# Redesigning a minibinder against RpiA, mutation by mutation

Our target is ribose-5-phosphate isomerase RpiA from Paenibacillus.

Target sequence: MRIRAVASSAASEELAVQLGIPIVPFAGVDEIDMTIDGADEVDACFNLIKGGGGALLREKILAANSRKLVIIVDETKQVERLGKFPLPVEIIPFAAQLTLRQLRKLGCDPEIRTAAGGQNFITDNDNLIADCRFGAISDPKETSLALNRIPGVVENGLFCAMTDTLIVGHADGRVTAADRP

Starting binder, 65 residues: MDDDDDDIERLIEMGKLFFRFKKSNKGSSSEAQLLFMKKLMELAIEIFEDDDDDEEVYVAVSFKF

The predicted pose of the binder on its target:
Amino acid sequence: MRIRAVASSAASEELAVQLGIPIVPFAGVDEIDMTIDGADEVDACFNLIKGGGGALLREKILAANSRKLVIIVDETKQVERLGKFPLPVEIIPFAAQLTLRQLRKLGCDPEIRTAAGGQNFITDNDNLIADCRFGAISDPKETSLALNRIPGVVENGLFCAMTDTLIVGHADGRVTAADRP
Amino acid sequence: MDDDDDDIERLIEMGKLFFRFKKSNKGSSSEAQLLFMKKLMELAIEIFEDDDDDEEVYVAVSFKF
Repeated sequence: MRIRAVASSAASEELAVQLGIPIVPFAGVDEIDMTIDGADEVDACFNLIKGGGGALLREKILAANSRKLVIIVDETKQVERLGKFPLPVEIIPFAAQLTLRQLRKLGCDPEIRTAAGGQNFITDNDNLIADCRFGAISDPKETSLALNRIPGVVENGLFCAMTDTLIVGHADGRVTAADRP
Repeated sequence: MDDDDDDIERLIEMGKLFFRFKKSNKGSSSEAQLLFMKKLMELAIEIFEDDDDDEEVYVAVSFKF
């Protein structure tokens, strides 16, 4: 058995090669056996909010092409309903204010993410992030579909029906793992 | 089957490694993150230990510290 890491960027590939990590470009891979990732929120059905770090599109591409998605969170990320964390939505820059108006019609308060210097945060895909404050998301699957129907939305931070295994770090130092029911 | 129990134990070990690394490496460099990814990949191989030796297993790690 040979383990291969899958590169998500040229910079990561170059550094991994320098460190002797057995890495391949994604273009040579038909399917990923396991993706290991984090989340900003996770509910009892293993639905997630992701994208707090600004990489939700690439994270979702990896997850959608994986046989198994393993999510690692500390217990503070476990919630009864998603939406306390503002939902990241990746949007193209063209006419972004019109796109924000359409996002608001879904019942959230969207705000364009800024970087540390005060300029707009730019994703690795040359897009913007709208941080969409819903407060509570009663139907994550329907919300995700509605978001993706808006022209200008590339993808959103709701990961529904994708998580296979949840690993939780607890305040008492215990670590637990559970497969999706 | 024993494999299911071993898989859960390996997943718990993976979680313990992640949280130990996170505690020790606040604001870690890209090099430290890649070395941690290498250790996670080695643990992942134990989850697939019953596969044929000639099979290739592809693993991606995409969280940030």

Every structure and every effect on binding in this talk is computed from models, and none of it has been tested in the lab.

## I12L + S62Y

The first variant carries I12L and S62Y, and its predicted binding is essentially unchanged. Binder position 12 is on the first helix, where isoleucine touches target residues V175 and T176. Leucine keeps both and adds A177. Position 62 is in the loop after the binder's strand. There the serine makes a hydrogen bond to target D37, which tyrosine gives up, while reaching S8, A55, E59 and L62 instead. The backbone pairing with I36 survives. Perhaps the new contact area roughly offsets the lost hydrogen bond. The starting design remains the incumbent, with I12 and S62.

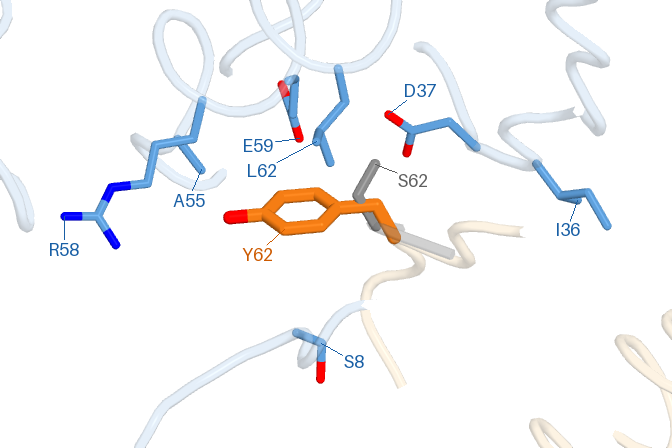
Close-up of S62Y, with the old side chain in gray, the new one in orange and target residues including S8, I36, D37, E59 and L62 in blue. Each close-up shows one of several predicted models, with close polar atoms joined by dashes; the discussion ignores those that don't recur across predictions.

## L11Y + F19H + E31Y + D51N

Next come L11Y, F19H, E31Y and D51N together, and the predicted effect is positive. On the first helix, L11 lies against target V70, T165 and I167. Tyrosine keeps all three, adds M34, and forms a hydrogen bond to K68. F19 covers I72, V73, D74 and G169, whereas histidine touches only G173. On the second helix, Y31 still meets L19, as the glutamate did, and N51 sits more firmly on M1 than the aspartate. Tyrosine at 11 plausibly suits a site that is greasy with a polar edge, but four mutations arrive at once and none can claim the gain. All four carry forward in the new incumbent.

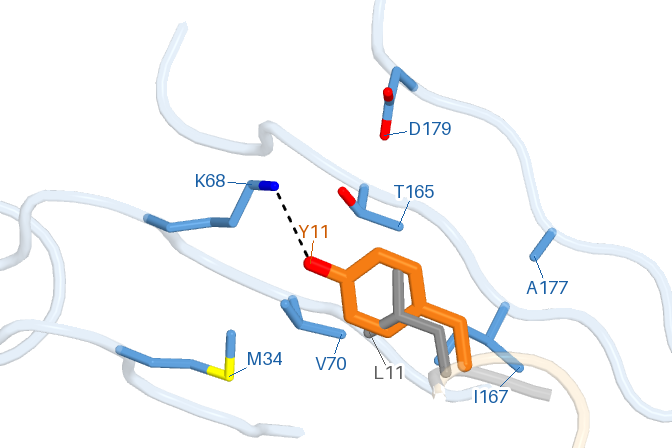
Close-up of L11Y, with target residues M34, K68, V70, T165 and I167 among those drawn.

## F18D + E55I

With F18D and E55I, computed binding goes down sharply. F18, on the first helix, rests on target I72, V73 and D74. E55, in the loop before the strand, only grazes M1 and R2. The model gives no reliable placement for this variant, so its new contacts can't be read. The likely problem is at 18: aspartate swaps a greasy ring for a negative charge, beside two greasy residues and the equally negative D74. E55I may contribute too. The incumbent stands, with F18 and E55.

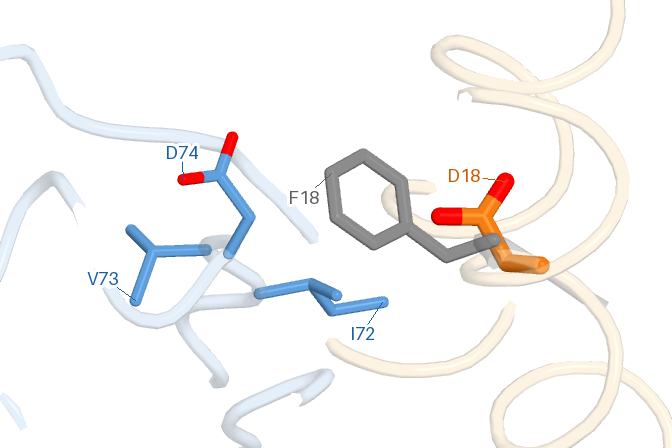
Close-up of F18D, laid onto the earlier design's pose, with target residues I72, V73 and D74.

## L34M + L40F + E55R + F65D

This variant combines L34M, L40F, E55R and F65D, and the modelled interaction gets weaker. On the second helix, M34 holds on to target L15 and L19 but loses A16, while F40 keeps I36 and I72 just as leucine did. In the loops, R55 gains a salt bridge with D33, though it also comes near the like-charged R67. The clearest loss is at the binder's tail: F65 covers I36, D37, G38 and I72, and aspartate holds none of them steadily. A negative charge next to D37 is a poor replacement for a greasy ring, which may outweigh the new salt bridge. The four changes aren't separated, and none is kept.

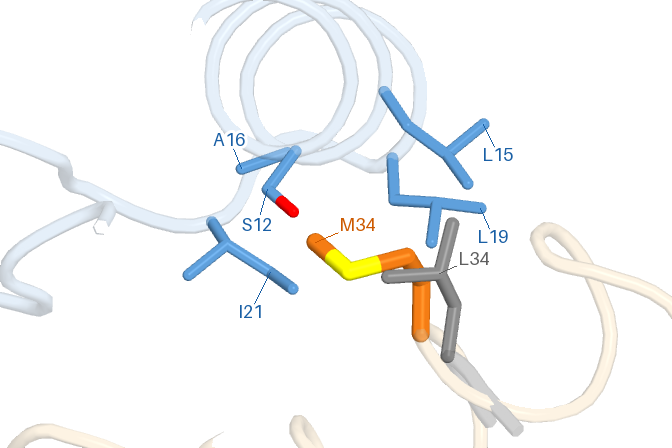
Close-up of L34M, with target residues S12, L15, A16, L19 and I21.

## D53V + A60Y

D53V and A60Y come as a pair, and predicted binding is improved. D53 sits in the loop between helix and strand, where its backbone pairs with target M1. Valine loses that pairing and just brushes R2. A60 is on the strand, and its backbone pairs with M34 and I36. Tyrosine leaves that pairing intact and extends over V6 and L62, giving up the alanine's touch on T35. The larger ring probably covers target surface that alanine can't reach, though the pair is only tested together. V53 and Y60 join the incumbent.

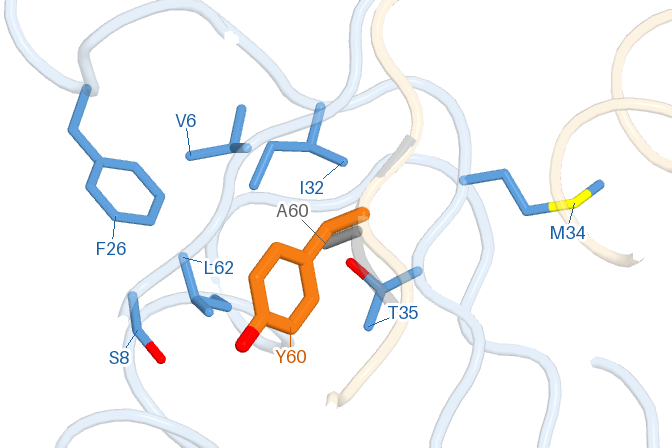
Close-up of A60Y, with V6, M34, T35 and L62 among the target residues drawn.

## I8L + M37F

Now I8L and M37F, a variant predicted to destabilize the complex. Near the start of the first helix, L8 touches target A177 more firmly than isoleucine does. On the second helix, M37 has no steady contact, and phenylalanine adds only a glancing one with L19. Around them, Y31 lets go of L15 and L19, and K38 lets go of I21. Y60 does pick up a hydrogen bond to S8. One reading is that the bulkier ring at 37 disturbs its neighbors while earning little itself. I8 and M37 stay.

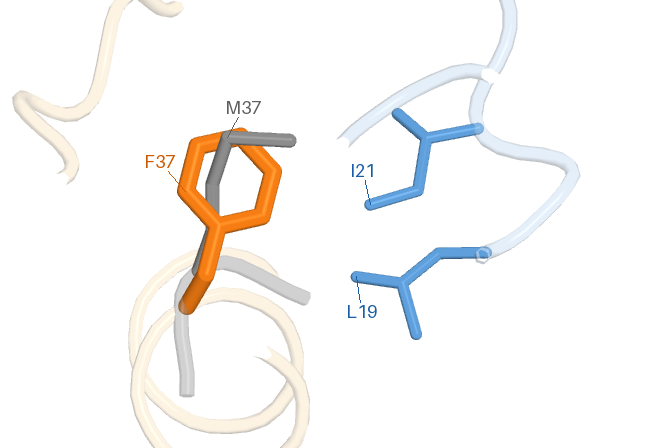
Close-up of M37F, with target residues L19 and I21.

## F21W + E56D + V59L + K64H

Here four mutations, F21W, E56D, V59L and K64H, arrive together, and computed binding goes up. Position 21, on the first helix, has no steady target contact with either side chain. On the strand, D56 keeps glutamate's salt bridge with target R4 and also touches R2. V59 sits on I3, while leucine shifts to M34, and its backbone now pairs with V6 as well as R4. H64, in the tail loop, grazes several residues around G38 and E59. Elsewhere, Y60 gains a hydrogen bond to S8. Leucine's extra length may help it reach M34, but the credit remains shared. All four are carried forward.

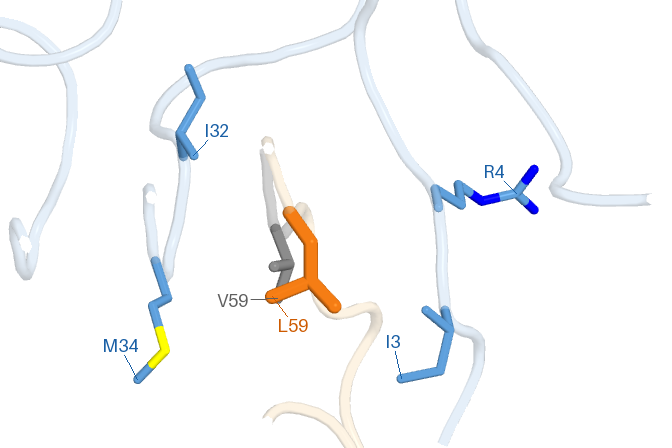
Close-up of V59L, with target residues I3, R4, I32 and M34.

## F48Y + D56L + L59F + V61T

F48Y, D56L, L59F and V61T give a strongly negative predicted effect. Y48, late in the second helix, looks fine on paper: it keeps target D33 and M34, adds M1, and makes a hydrogen bond to the backbone of D33. The strand fares differently. L56 has no salt bridge with R4, F59 loses its backbone pairing with R4 and V6, and T61 merely skims I36, where valine rests properly. S62 loses its backbone pairing with I36 too. A likely factor is that uncharged leucine can't answer R4, but the whole strand loosens, so the blame can't be divided. The incumbent is untouched.

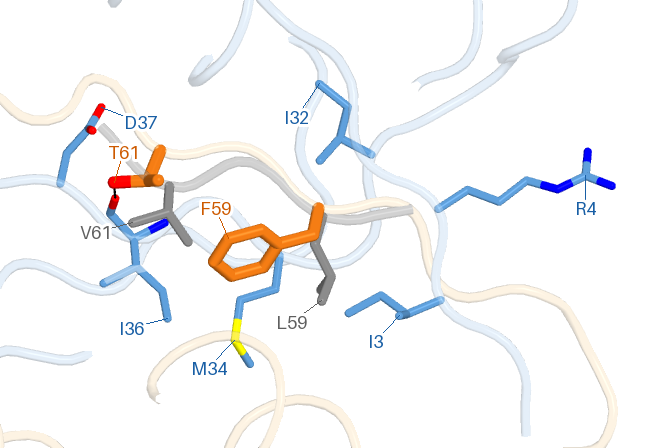
Close-up of L59F and V61T, with target residues I3, R4, I32, M34, I36 and D37.

## E55V + L59Q

E55V plus L59Q is predicted to destabilize the complex badly. V55 drops the light touch that glutamate has on target M1 and R2. Q59 loses far more: the contact with M34 and the backbone pairing with both R4 and V6. Nearby, D56 comes away from R2 and V57 from M1. Glutamine's polar side chain is probably a poor match for greasy M34. Both mutations are dropped, and E55 and L59 remain.

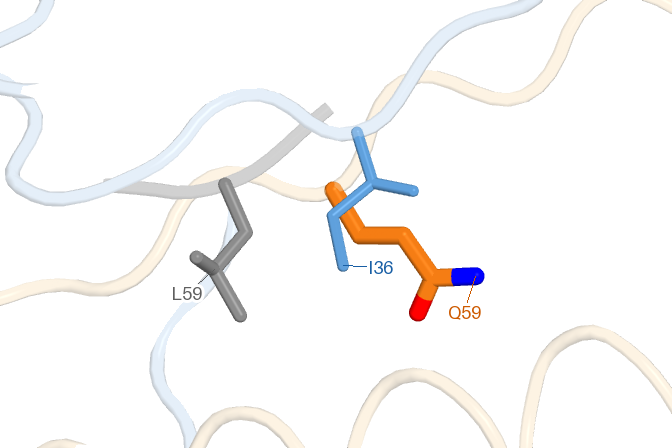
Close-up of L59Q, with the old binder laid onto the new pose and target residue I36 drawn.

## H19W + D56E

For H19W with D56E, predicted binding is reduced. H19 touches target G173 and makes a hydrogen bond to the backbone of H170. Tryptophan loses that bond but spreads over D74, G169 and H170. E56 keeps R2 and forms salt bridges with both R2 and R4, one more than aspartate. Backbone pairings with M1 and R2 appear as well. On contacts alone this should look attractive, so the contacts don't explain the drop. H19 and D56 are retained.

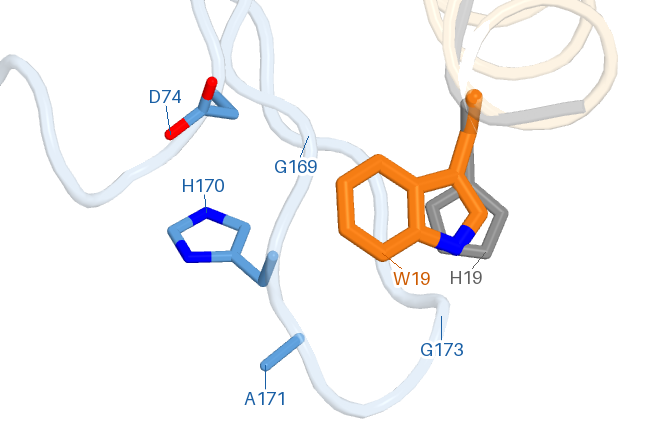
Close-up of H19W, with target residues D74, G169, H170, A171 and G173.

## I12L + L34M + E49K + S62G

The variant I12L, L34M, E49K and S62G leaves computed binding about where it was. L12 keeps target V175 and T176. M34 touches more than leucine does, adding S12, A16 and I21 to L15 and L19. K49, at the end of the second helix, has a looser hold on M1 than glutamate. G62 loses the hydrogen bond to D37 but keeps the backbone pairing with I36. Small gains and losses may simply cancel. With no improvement, the incumbent holds its place.

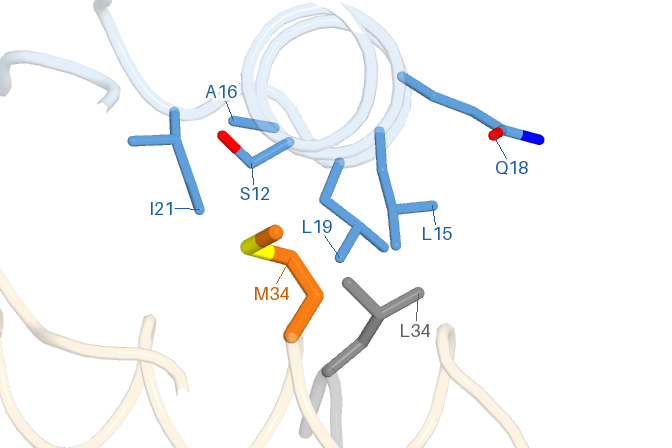
Close-up of L34M, with target residues including S12, L15, A16, L19 and I21.

## H19I + F63E

H19I and F63E together are predicted to stabilize the complex. I19 gives up histidine's hydrogen bond to the backbone of target H170, and touches G169 and G173. In the tail loop, F63 lies on S12 and L15, while glutamate turns to A11 and makes a hydrogen bond to S9. On the second helix, L34 also gains E14 and Q18. A charged side chain plausibly suits polar S9, but the two mutations aren't tested apart. I19 and E63 enter the new incumbent.

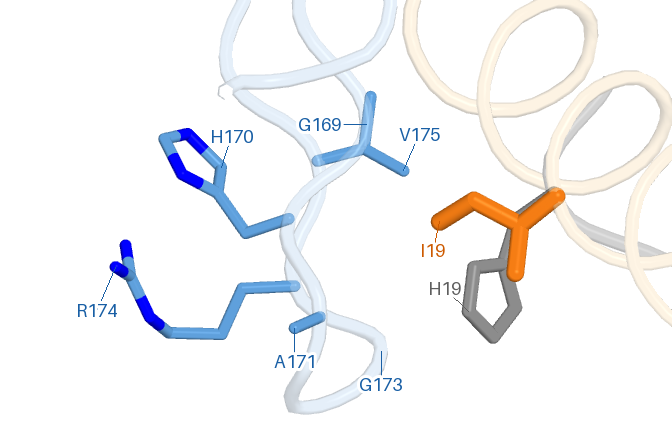
Close-up of H19I, with G169, H170 and G173 among the target residues drawn.

## M14Y + L34Y + I45Y + H64Y

Four tyrosines now, M14Y, L34Y, I45Y and H64Y, and the modelled interaction gets much weaker. Y14 keeps target I36 and I167 and adds I72. Y45 keeps I3 and adds M1. Y34 holds L15 and gains S12 and L19, but loses E14 and Q18. Y64 trades a backbone pairing with G38 for contact with G53 and A55. Meanwhile K38, M41 and E42 each lose a contact on L15 or L19. Several larger rings at once may crowd the interface, though the contacts alone don't account for so large a drop. None is adopted.

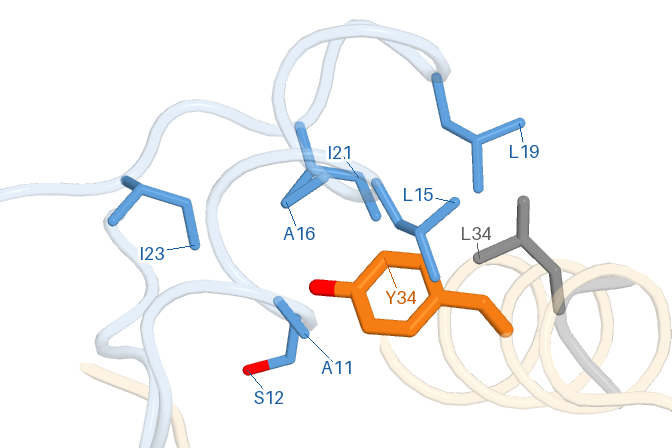
Close-up of L34Y, with S12, L15, A16 and L19 among the target residues drawn.

## K38F + D56W

K38F and D56W have a negative predicted effect. F38, on the second helix, keeps target L19 but loses L15. W56 covers R2, I3 and R4, yet the salt bridge with R4 is gone. New hydrogen bonds, from Y58 to R4 and from E63 to S12, don't rescue the variant. Tryptophan offers area but no charge, which may be why it serves poorly beside two arginines. K38 and D56 stay.

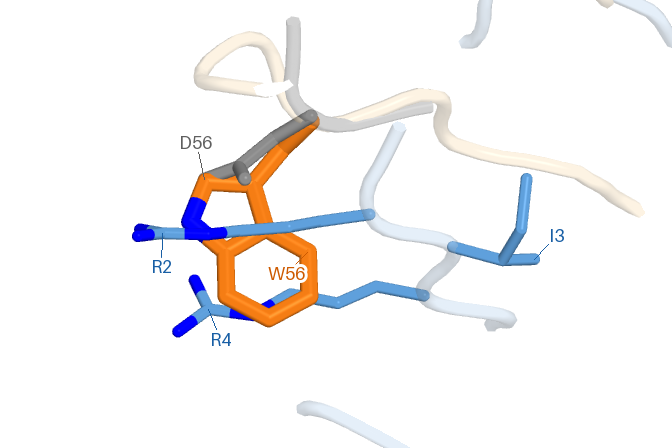
Close-up of D56W, with target residues R2, I3 and R4.

## Y31K + K38M + D50E + E63D

Y31K, K38M, D50E and E63D leave predicted binding much the same. Positions 31 and 50 have no steady target contact before or after. M38 keeps target L15 and L19 and adds Q18. D63 preserves both the hydrogen bond to S9 and the touch on A11. Since little changes at the interface, a flat result is unsurprising. The incumbent keeps its own residues.

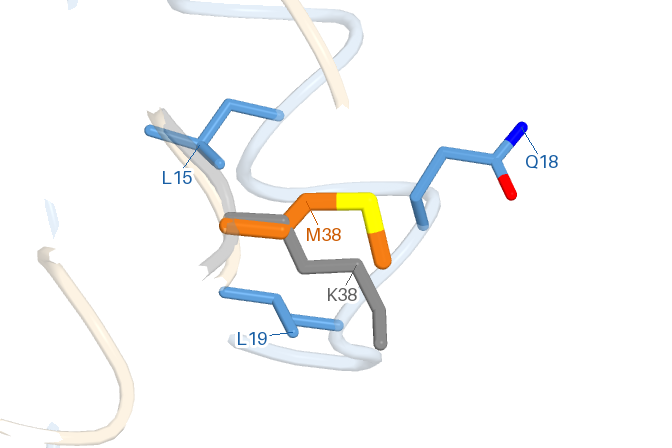
Close-up of K38M, with target residues L15, Q18 and L19.

## K38E + E55Q + L59Y + Y60L

With K38E, E55Q, L59Y and Y60L, computed binding falls a long way. E38 only skims target L19 and loses L15. Q55 grazes much the same spot as glutamate. Y59 keeps M34 and both backbone pairings, and adds I3. L60 still covers V6, S8 and L62, but it can't make tyrosine's hydrogen bond to S8. That loss and the charge at 38 may both hurt, yet they hardly explain the full size of the fall. The incumbent is unchanged.

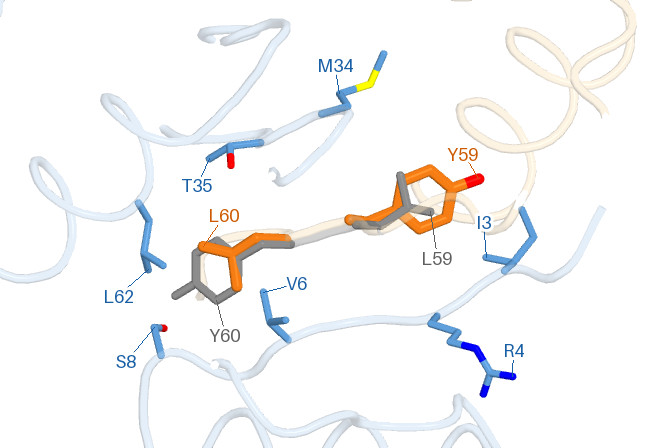
Close-up of Y60L and L59Y, with target residues including R4, V6, S8, M34 and L62.

## M14F + G15F + K38S + F65K

M14F, G15F, K38S and F65K are predicted to weaken the complex severely. In the incumbent, M14 rests on target I36 and I167, G15 grazes I167 and V175, K38 touches L15 and L19, and F65 covers I36, D37, G38 and I72. The model can't place this variant reliably, so there are no new contacts to interpret. Putting a large ring where glycine sits close to the target may cause crowding, but any of the four could matter. All are set aside.

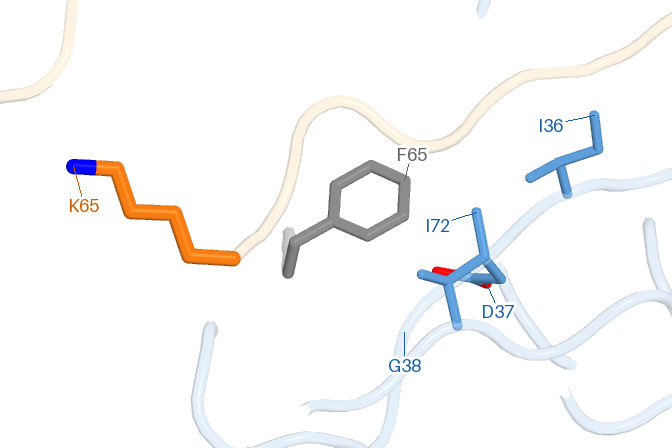
Close-up of F65K, with target residues I36, D37, G38 and I72.

## V53T + Y60E + E63N + F65A

V53T, Y60E, E63N and F65A bring predicted binding down. T53 still touches target M1. E60 keeps V6, L62 and the hydrogen bond to S8, and adds one to S12. N63 loses the hydrogen bond to S9, and A65 keeps only D37 of phenylalanine's four contacts. The small alanine probably leaves greasy surface uncovered at I36 and I72, though the other changes may share the blame. The incumbent is retained.

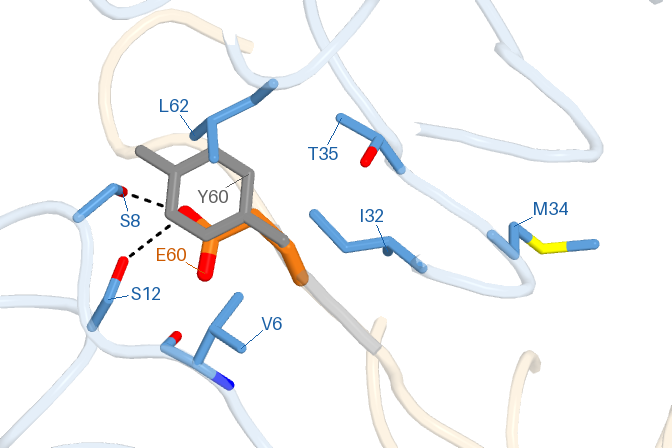
Close-up of Y60E, with V6, S8, S12, M34 and L62 among the target residues drawn.

## The best design

The overall best is therefore the variant that brought in H19I and F63E, on top of the mutations carried forward earlier. Its predicted improvement over the starting design is large.

Final binder sequence: MDDDDDDIERYIEMGKLFIRWKKSNKGSSSYAQLLFMKKLMELAIEIFEDNDVDEDVYLYVSEHF

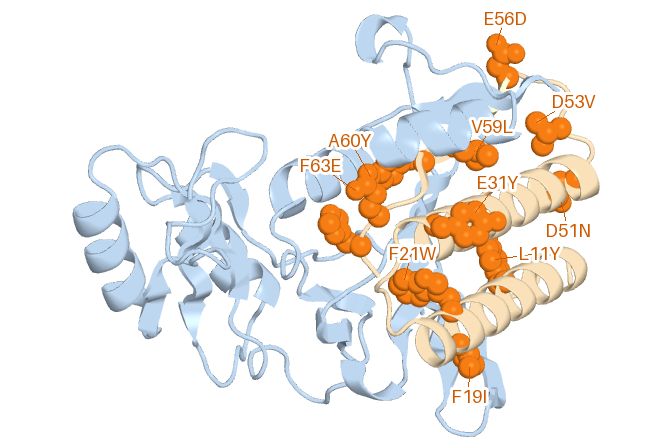
The whole final complex, with the target in pale blue, the binder in pale orange and the side chains that differ from the start as orange spheres.

## What this target wants from a binder

The predictions favor a greasy first helix. I12, M14 and F18 cover target V175, I167, I36 and I72, and Y11 adds a hydrogen bond to K68. An acid at 18 looks risky. At 19, isoleucine sits in the best design, but the contacts don't say why.

On the second helix, L34, K38 and M41 meet the target around L15 and L19. Methionine is tolerated at 34 and 38 in some combinations. At 38, phenylalanine, glutamate and serine appear only in weaker variants.

The strand needs its backbone pairing with R2, R4, M34 and I36. Along it, the predictions favor an acid at 56 facing R4, leucine at 59 on M34, and tyrosine at 60 over V6, S8 and L62. Replacing the acid at 56 with leucine or tryptophan coincides with losses, as does every replacement tried for L59 and Y60.

In the tail, keep phenylalanine at 65: aspartate, lysine and alanine all come with weaker predictions. An acid at 63 suits S9. Position 62 is forgiving as long as its backbone pairing with I36 holds.

Most of these mutations travel in groups, so treat each preference as a lead to test alone. And count contacts with caution, because several variants here gain them and still lose predicted binding.